# Side-chain replacements in a nanobody against a PAAR domain protein

The site on this zinc-binding Pro-Ala-Ala-Arg (PAAR) domain-containing protein posed a mixed chemical problem: a binder had to cover nonpolar side chains while satisfying exposed backbone groups and accommodating nearby charges. All structures and binding outcomes described here were computed, not measured.

Target: MTGRLIVVGDLHSHGGTMEHGCAHARIDGLAIVRLGDEAACPQHGKTRVATASSGIRYHGAVAACDGDELECGAVLMARQHRVTRI

Starting nanobody: QVQLVESGGGLVQAGGSLRLSCAASGFTISDDHAWWYRQAPGKEREWVAAINSEGSRTWYADSVKGRFTISRDNAKNTVYLQMNSLKPEDTAVYYCNVGREYPNSPTVQYWGQGTQVTVSA

Predicted complex (target, then binder):
């Protein structure tokens, strides 16, 4: 587990932006991305967060970390400024 | 201002090699993740490779895995794509892209103008 959470606005390895997250869990104004959240992939269209390795639930779903994957195979890439649980 | 400039494209025979460069100016890319894309005539742009800001992890499309290598030299403010064992199917305009982080805001993507790679049979 890398420890860095994914927030709305982070990118994935196929170059798309994570546009959906938990309405009720935000870090610095950016919603936390969780297992099953919808995403867009420039190569594959509509996809969803397929793995979430943080071990932390926000309103019933596990938060995704750097290195987790979308259904299309893209890898989530956390921003350089650390976004961690508190 | 912020600019990315690709270079190193050209005409090469199948089986040959090229190394593309993407040089950033007006900003420092050491905190930015980077990607290469390509677009062949009549096709949608497709993702080729990605590298994280530290250069410690890389990802590749299945069509180029084992043949292409993305790398970066943050001291030179440049991202590279080494392309080996080139095939006619690799013919395309190649674009680099970086994601710049801003406080409390979504990451912003910046794109280069592209460099042509043509692989002859």
């Amino acid at each position: 587990m890398t420890g860095r959470l994914i927030v709305v606005g982070d990118l994935h390895s196929h170059g798309g932006t994570m546009e959906h997250g938990c309405a009720h869990a935000r870090i610095d104004g950016l919603a936390i991305v969780r297992l099953g959240d919808e995403a867009a992939c420039p190569q594959h269209g509509k996809t969803r967060v397929a793995t979430a390795s943080s071990g932390i639930r926000y309103h019933g779903a596990v938060a995704a970390c750097d290195g987790d994957e979308l259904e299309c195979g893209a890898v989530l890439m956390a921003r350089q400024h650390r976004v961690t649980r508190i | 201002q912020v600019q990315l400039v690709e270079s190193g494209g050209g005409l090469v025979q199948a089986g040959g090699s090229l190394r593309l460069s993407c040089a950033a100016s007006g900003f420092t890319i050491s905190d930015d993740h980077a990607w290469w894309y390509r677009q062949a005539p009549g096709k949608e742009r497709e993702w080729v490779a990605a590298i994280n800001s530290e250069g410690s992890r890389t990802w590749y499309a299945d069509s180029v895995k084992g043949r292409f290598t993305i790398s970066r030299d943050n001291a030179k403010n440049t991202v590279y794509l080494q392309m080996n064992s080139l095939k006619p199917e690799d013919t395309a305009v190649y674009y680099c892209n970086v994601g710049r982080e801003y406080p409390n805001s979504p990451t912003v993507q910046y794109w280069g103008q592209g460099t042509q790679v043509t692989v002859s049979a």

Numbering is sequential along each chain and follows no antibody convention. Initially, binder His33, Trp35 and Trp47 lay against target Leu11 to Gly15 and Met77. Of the binder's three recognition loops, CDR2 reached target Val75 and Gln80, and CDR3 reached target Gly9, Asp28 and Arg79.

## Trial 1

With glutamate 101 to lysine and threonine 107 to valine, affinity was estimated to be far lower than that of the starting design. Binder Glu101 had hydrogen-bonded to target Gln80 and His81, and binder Thr107 to target Gly9. Lysine may have been repelled by target Arg79, but the variant could not be placed reliably.

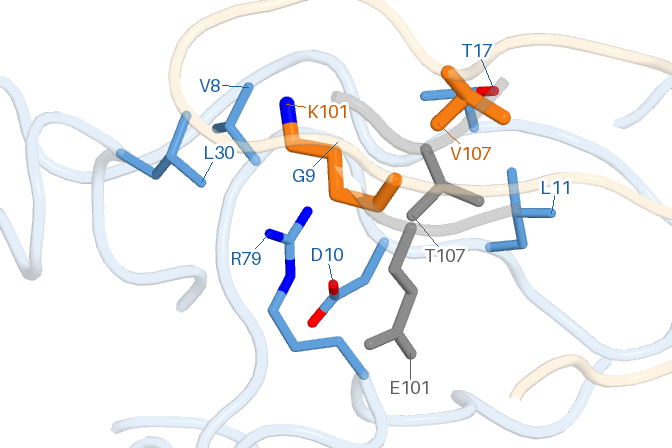
Threonine 107 to valine and glutamate 101 to lysine, overlaid on the earlier pose near target Gly9, Leu11 and Arg79, with old side chains gray, new ones orange and target residues blue. These views use one predicted model apiece and draw its polar contacts as dashes; the text goes by what most predictions agree on, which may be fewer bonds.

## Trial 2

Glutamate 54 to aspartate with glutamate 101 to tyrosine left a weaker predicted binder. Binder Glu54 had only grazed target Gln80, so disruption of the more extensive contacts at position 101 was a plausible cause, although the binding geometry was uncertain.

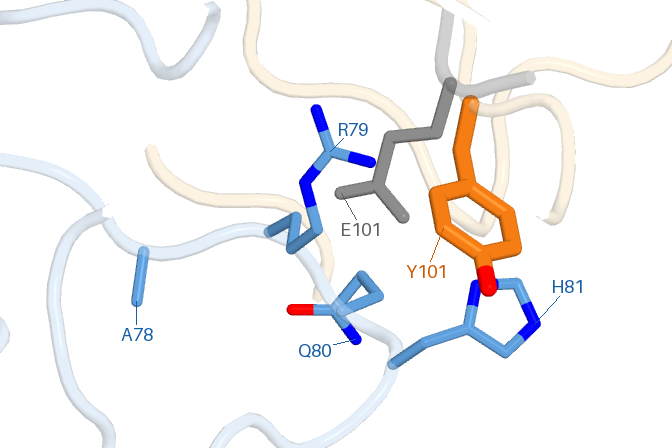
Glutamate 101 to tyrosine, overlaid on the earlier pose near target Arg79, Gln80 and His81.

## Trial 3

For tryptophan 59 to proline with asparagine 104 to tyrosine, predicted affinity improved over the running best. Binder Pro59 still touched target Ser13 and Val75, while binder Ala50 took up contact with target Met77. The larger Tyr104 side chain lay against target Asp28 and Val83, exchanging a hydrogen bond to the backbone of Asp28 for one to that of Thr84. Either replacement could have helped, and both were carried forward.

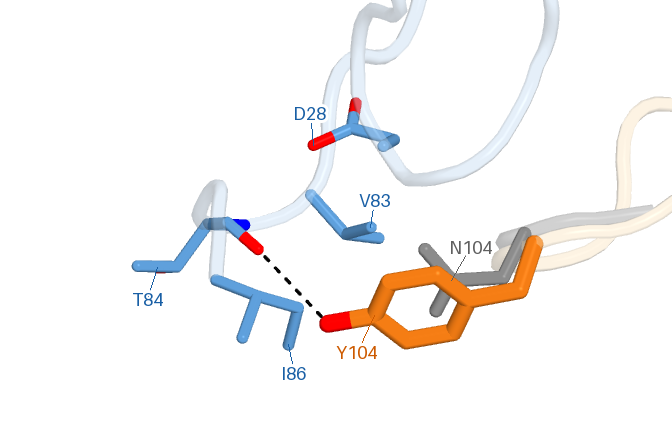
Asparagine 104 to tyrosine, with target Asp28, Val83 and Thr84.

## Trial 4

Against the running best, asparagine 52 to lysine with glutamate 101 to aspartate lost on predicted affinity. No dependable arrangement emerged. Aspartate may have been too short to reach target His81, or lysine poorly suited to nonpolar target Met77.

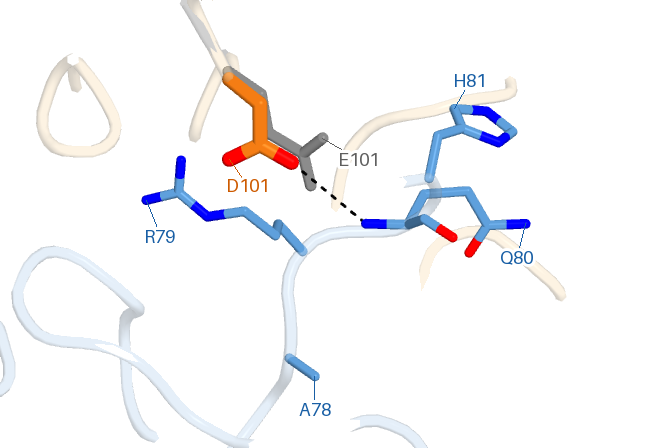
Glutamate 101 to aspartate, with target Arg79, Gln80 and His81.

## Trial 5

The computed verdict on tyrosine 104 to aspartate with threonine 107 to valine was reduced binding. Aspartate replaced ring packing with a probably repulsive charge beside target Asp28. Valine preserved the backbone pairing with target Gly9 but lacked the hydroxyl that had bonded to target Gly9 and Arg79.

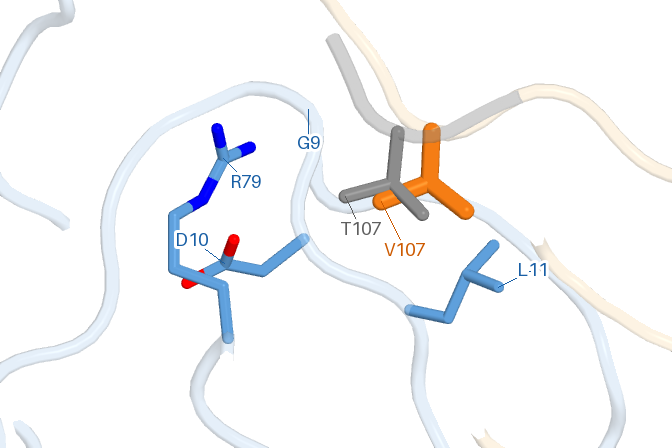
Threonine 107 to valine, with target Gly9, Leu11 and Arg79.

## Trial 6

With glycine 99 to serine and tyrosine 104 to isoleucine, estimated affinity was close to that of the running best. Serine, like glycine, only brushed target Leu11, and isoleucine found no lasting partner. New contacts elsewhere with target Met77 and Asp66 may have compensated. Neither replacement was kept.

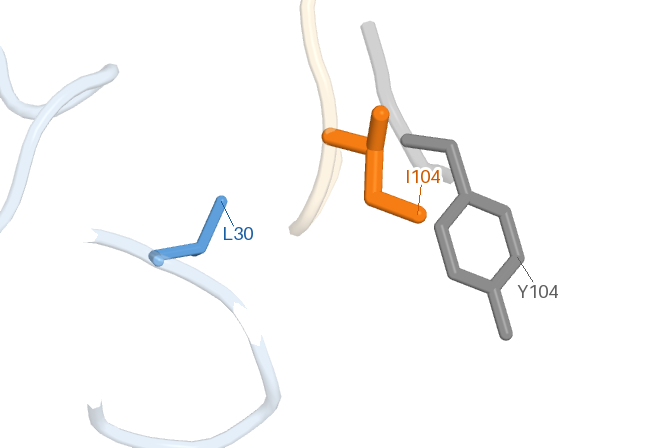
Tyrosine 104 to isoleucine near target Leu30, with the old binder overlaid on the new pose.

## Trial 7

Serine 53 to alanine with proline 59 to leucine left a much weaker predicted binder. Alanine removed the hydroxyl that bonded to target Gln80, and leucine may have fitted poorly against target Ser13 and Val75. No reliable complex was available to check either explanation.

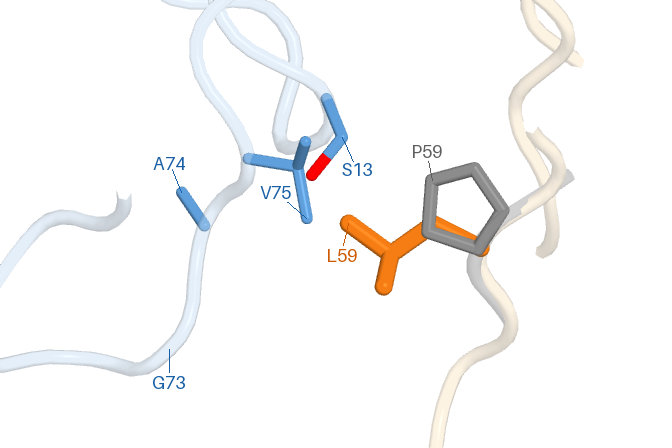
Proline 59 to leucine, overlaid on the earlier pose near target Ser13 and Val75.

## Trial 8

For serine 53 to threonine with glutamate 54 to arginine, predicted affinity fell sharply. Both original residues had hydrogen-bonded to target Gln80. Added branching or charge reversal could have disturbed these bonds, though the variant's placement was unresolved.

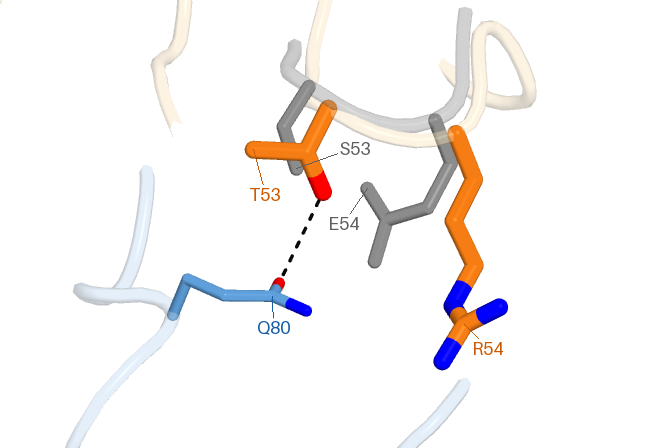
Serine 53 to threonine and glutamate 54 to arginine, with target Gln80.

## Trial 9

Against the running best, glutamate 54 to serine with proline 59 to leucine lost heavily on predicted affinity. The variant had no well-defined pose. Serine may have fallen short of target Gln80, but the leucine, shared with trial 7, was also suspect.

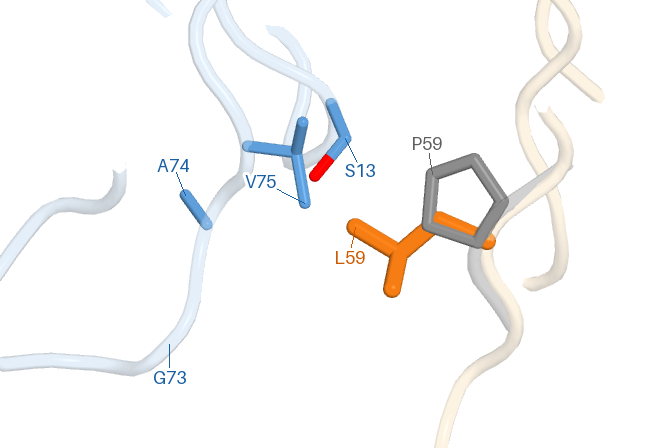
Proline 59 to leucine, superimposed on the earlier pose beside target Ser13 and Val75.

## Trial 10

The computed verdict on glutamate 101 to glutamine with glutamine 109 to arginine was greatly improved binding. Binder Gln101 left target Gln80 and His81 to touch Leu11 and bond to the Gly9 backbone, plausibly because an amide can donate a hydrogen bond where a carboxylate cannot. Binder Arg109 kept the bond to the backbone of target Gly15 and also rested against that residue. Their contributions were not separated, and both were carried forward.

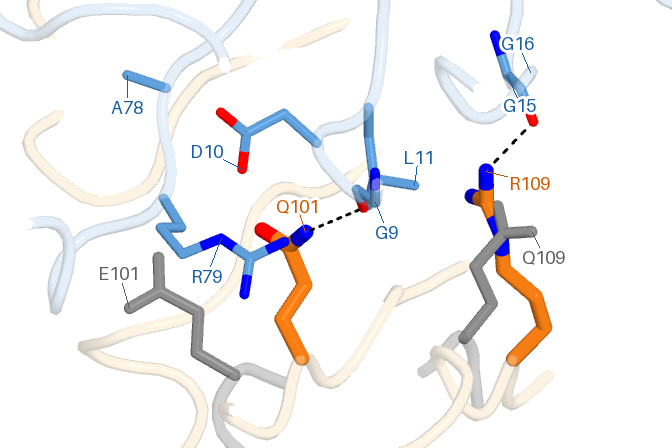
Glutamate 101 to glutamine and glutamine 109 to arginine, with target Gly9, Leu11, Gly15 and Arg79.

## Trial 11

With tryptophan 35 to serine and proline 59 to glutamine, estimated affinity was far below that of the running best. Binder Trp35 had covered target Leu11 and Met77 and bonded to the backbone of His12 and Ser13. Serine probably could not fill that space, and glutamine may have suited target Val75 poorly. The variant's own contacts were indeterminate.

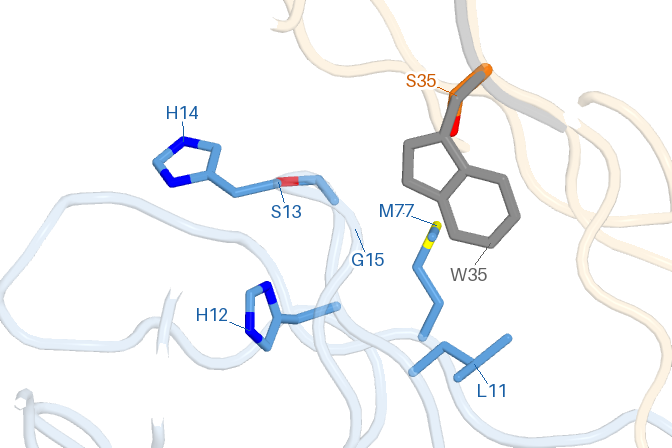
Tryptophan 35 to serine, overlaid on the earlier pose near target Leu11, Ser13 and Met77.

## Trial 12

Alanine 50 to tyrosine with glutamine 101 to leucine left a much weaker predicted binder, with no trustworthy pose. Tyrosine may have crowded target Ser13, and the leucine side chain could not hydrogen-bond to target Gly9.

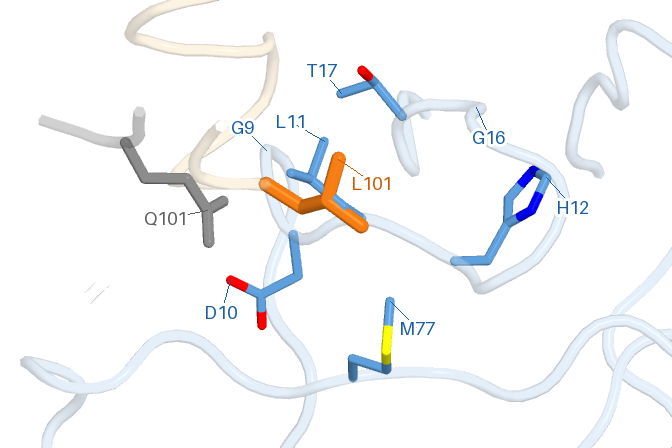
Glutamine 101 to leucine, overlaid on the earlier pose near target Gly9 and Leu11.

## Trial 13

For glutamine 101 to arginine with tyrosine 104 to asparagine, predicted affinity diminished. Binder Arg101 bonded to target Gln80 through its own backbone, but the bond to target Gly9 disappeared. Binder Asn104 scarcely reached target Asp28. The new contacts apparently did not repay these losses.

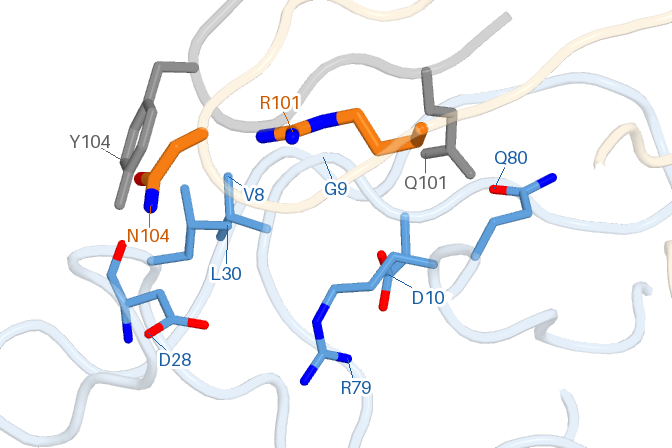
Glutamine 101 to arginine and tyrosine 104 to asparagine, with target Gly9, Asp28 and Gln80.

## Trial 14

Against the running best, alanine 50 to tyrosine with arginine 57 to glutamate lost badly on predicted affinity. Binder Arg57 had formed a salt bridge with target Asp66, which glutamate would be expected to repel. Crowding by tyrosine was again possible, but the complex was too uncertain to tell.

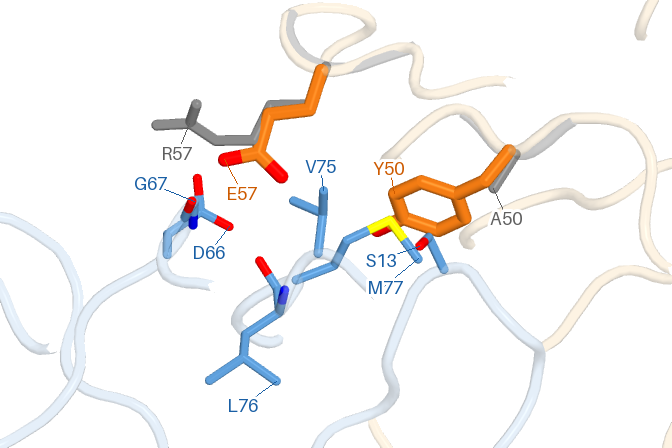
Arginine 57 to glutamate and alanine 50 to tyrosine, overlaid on the earlier pose near target Ser13 and Asp66.

## Trial 15

The computed verdict on histidine 33 to leucine with asparagine 52 to arginine was greatly reduced binding. Leucine retained contact with target Leu11 and Met77 but lost the hydrogen bonds to the backbone of Met77 and Ala78. Binder Arg52 gained a salt bridge with target Asp66 while leaving Met77. The added charge pair seemingly could not offset the lost bonds and packing.

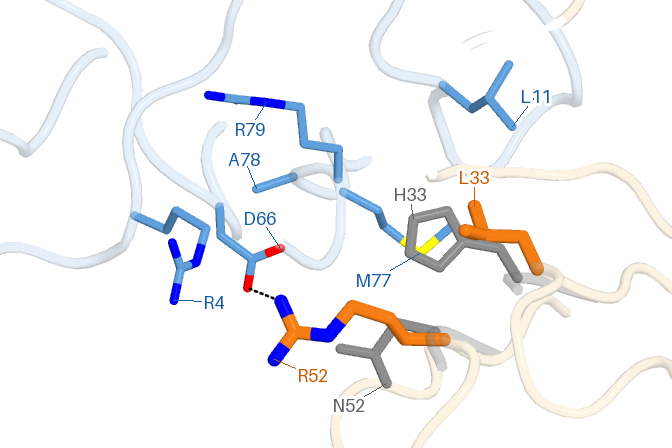
Histidine 33 to leucine and asparagine 52 to arginine, with target Asp66, Met77 and Ala78.

## Trial 16

With asparagine 52 to glutamine and proline 103 to aspartate, estimated affinity was far lower than that of the running best. The new hydrogen bonds, from glutamine to target Asp66 and from the aspartate backbone to target Arg79, did not explain this. Binder His33 lost its bond to target Ala78, however, and removing proline may have loosened CDR3.

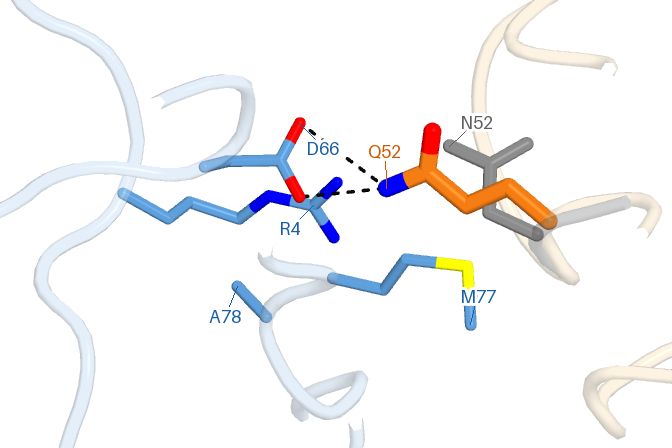
Asparagine 52 to glutamine, with target Asp66, Met77 and Ala78.

## Trial 17

Glycine 99 to alanine with threonine 107 to alanine left a stronger predicted binder. Both alanines only skimmed target Leu11, but the backbones of binder Tyr102 and Pro103 gained hydrogen bonds to target Arg79, suggesting an indirect effect on loop shape. Both replacements were kept.

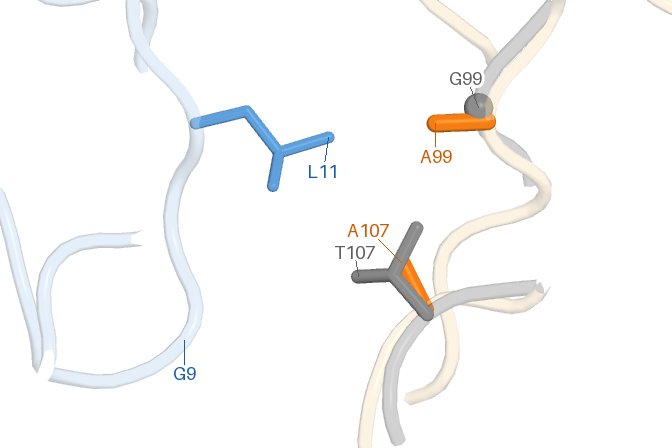
Threonine 107 to alanine and glycine 99 to alanine, with target Gly9 and Leu11.

## The resulting design and the target's preferences

The best design combined the replacements from trials 3, 10 and 17 and was predicted to bind far better than the starting nanobody.

Final nanobody: QVQLVESGGGLVQAGGSLRLSCAASGFTISDDHAWWYRQAPGKEREWVAAINSEGSRTPYADSVKGRFTISRDNAKNTVYLQMNSLKPEDTAVYYCNVARQYPYSPAVRYWGQGTQVTVSA

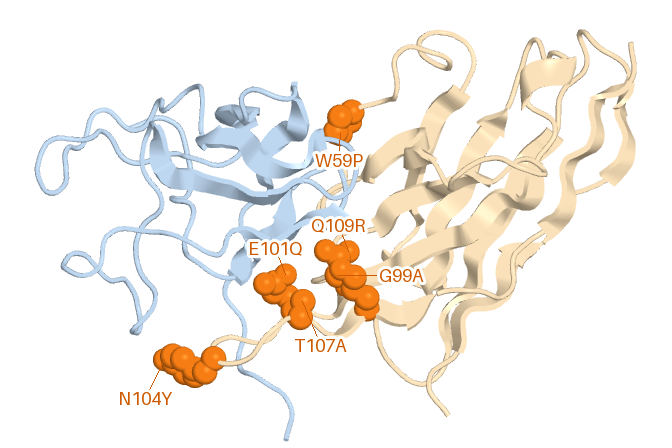
The final complex, with the target pale blue, the binder pale orange and side chains that differ from the start as orange spheres.

The predictions favored side chains that covered target Leu11 or Met77 while hydrogen-bonding to the target backbone: histidine at binder position 33, tryptophan at 35 and glutamine at 101. Binder Trp47 and Arg109 supplied further bonds to that backbone. Around this core, the favored binder had compact Ala50 and Pro59 against target Ser13, a short amide at 52, polar Ser53 and Glu54 beside target Gln80, and positive Arg57 opposite target Asp66. In CDR3, it paired alanines at 99 and 107 with Pro103 and Tyr104, although a variant with isoleucine at 104 did about as well when tried.

The predictions disfavored variants that put acidic residues beside target Asp28 or Asp66, added bulk at binder positions 50 or 52, or removed the core's hydrogen bonds. Because replacements always came in pairs, these preferences for individual positions remain inferences.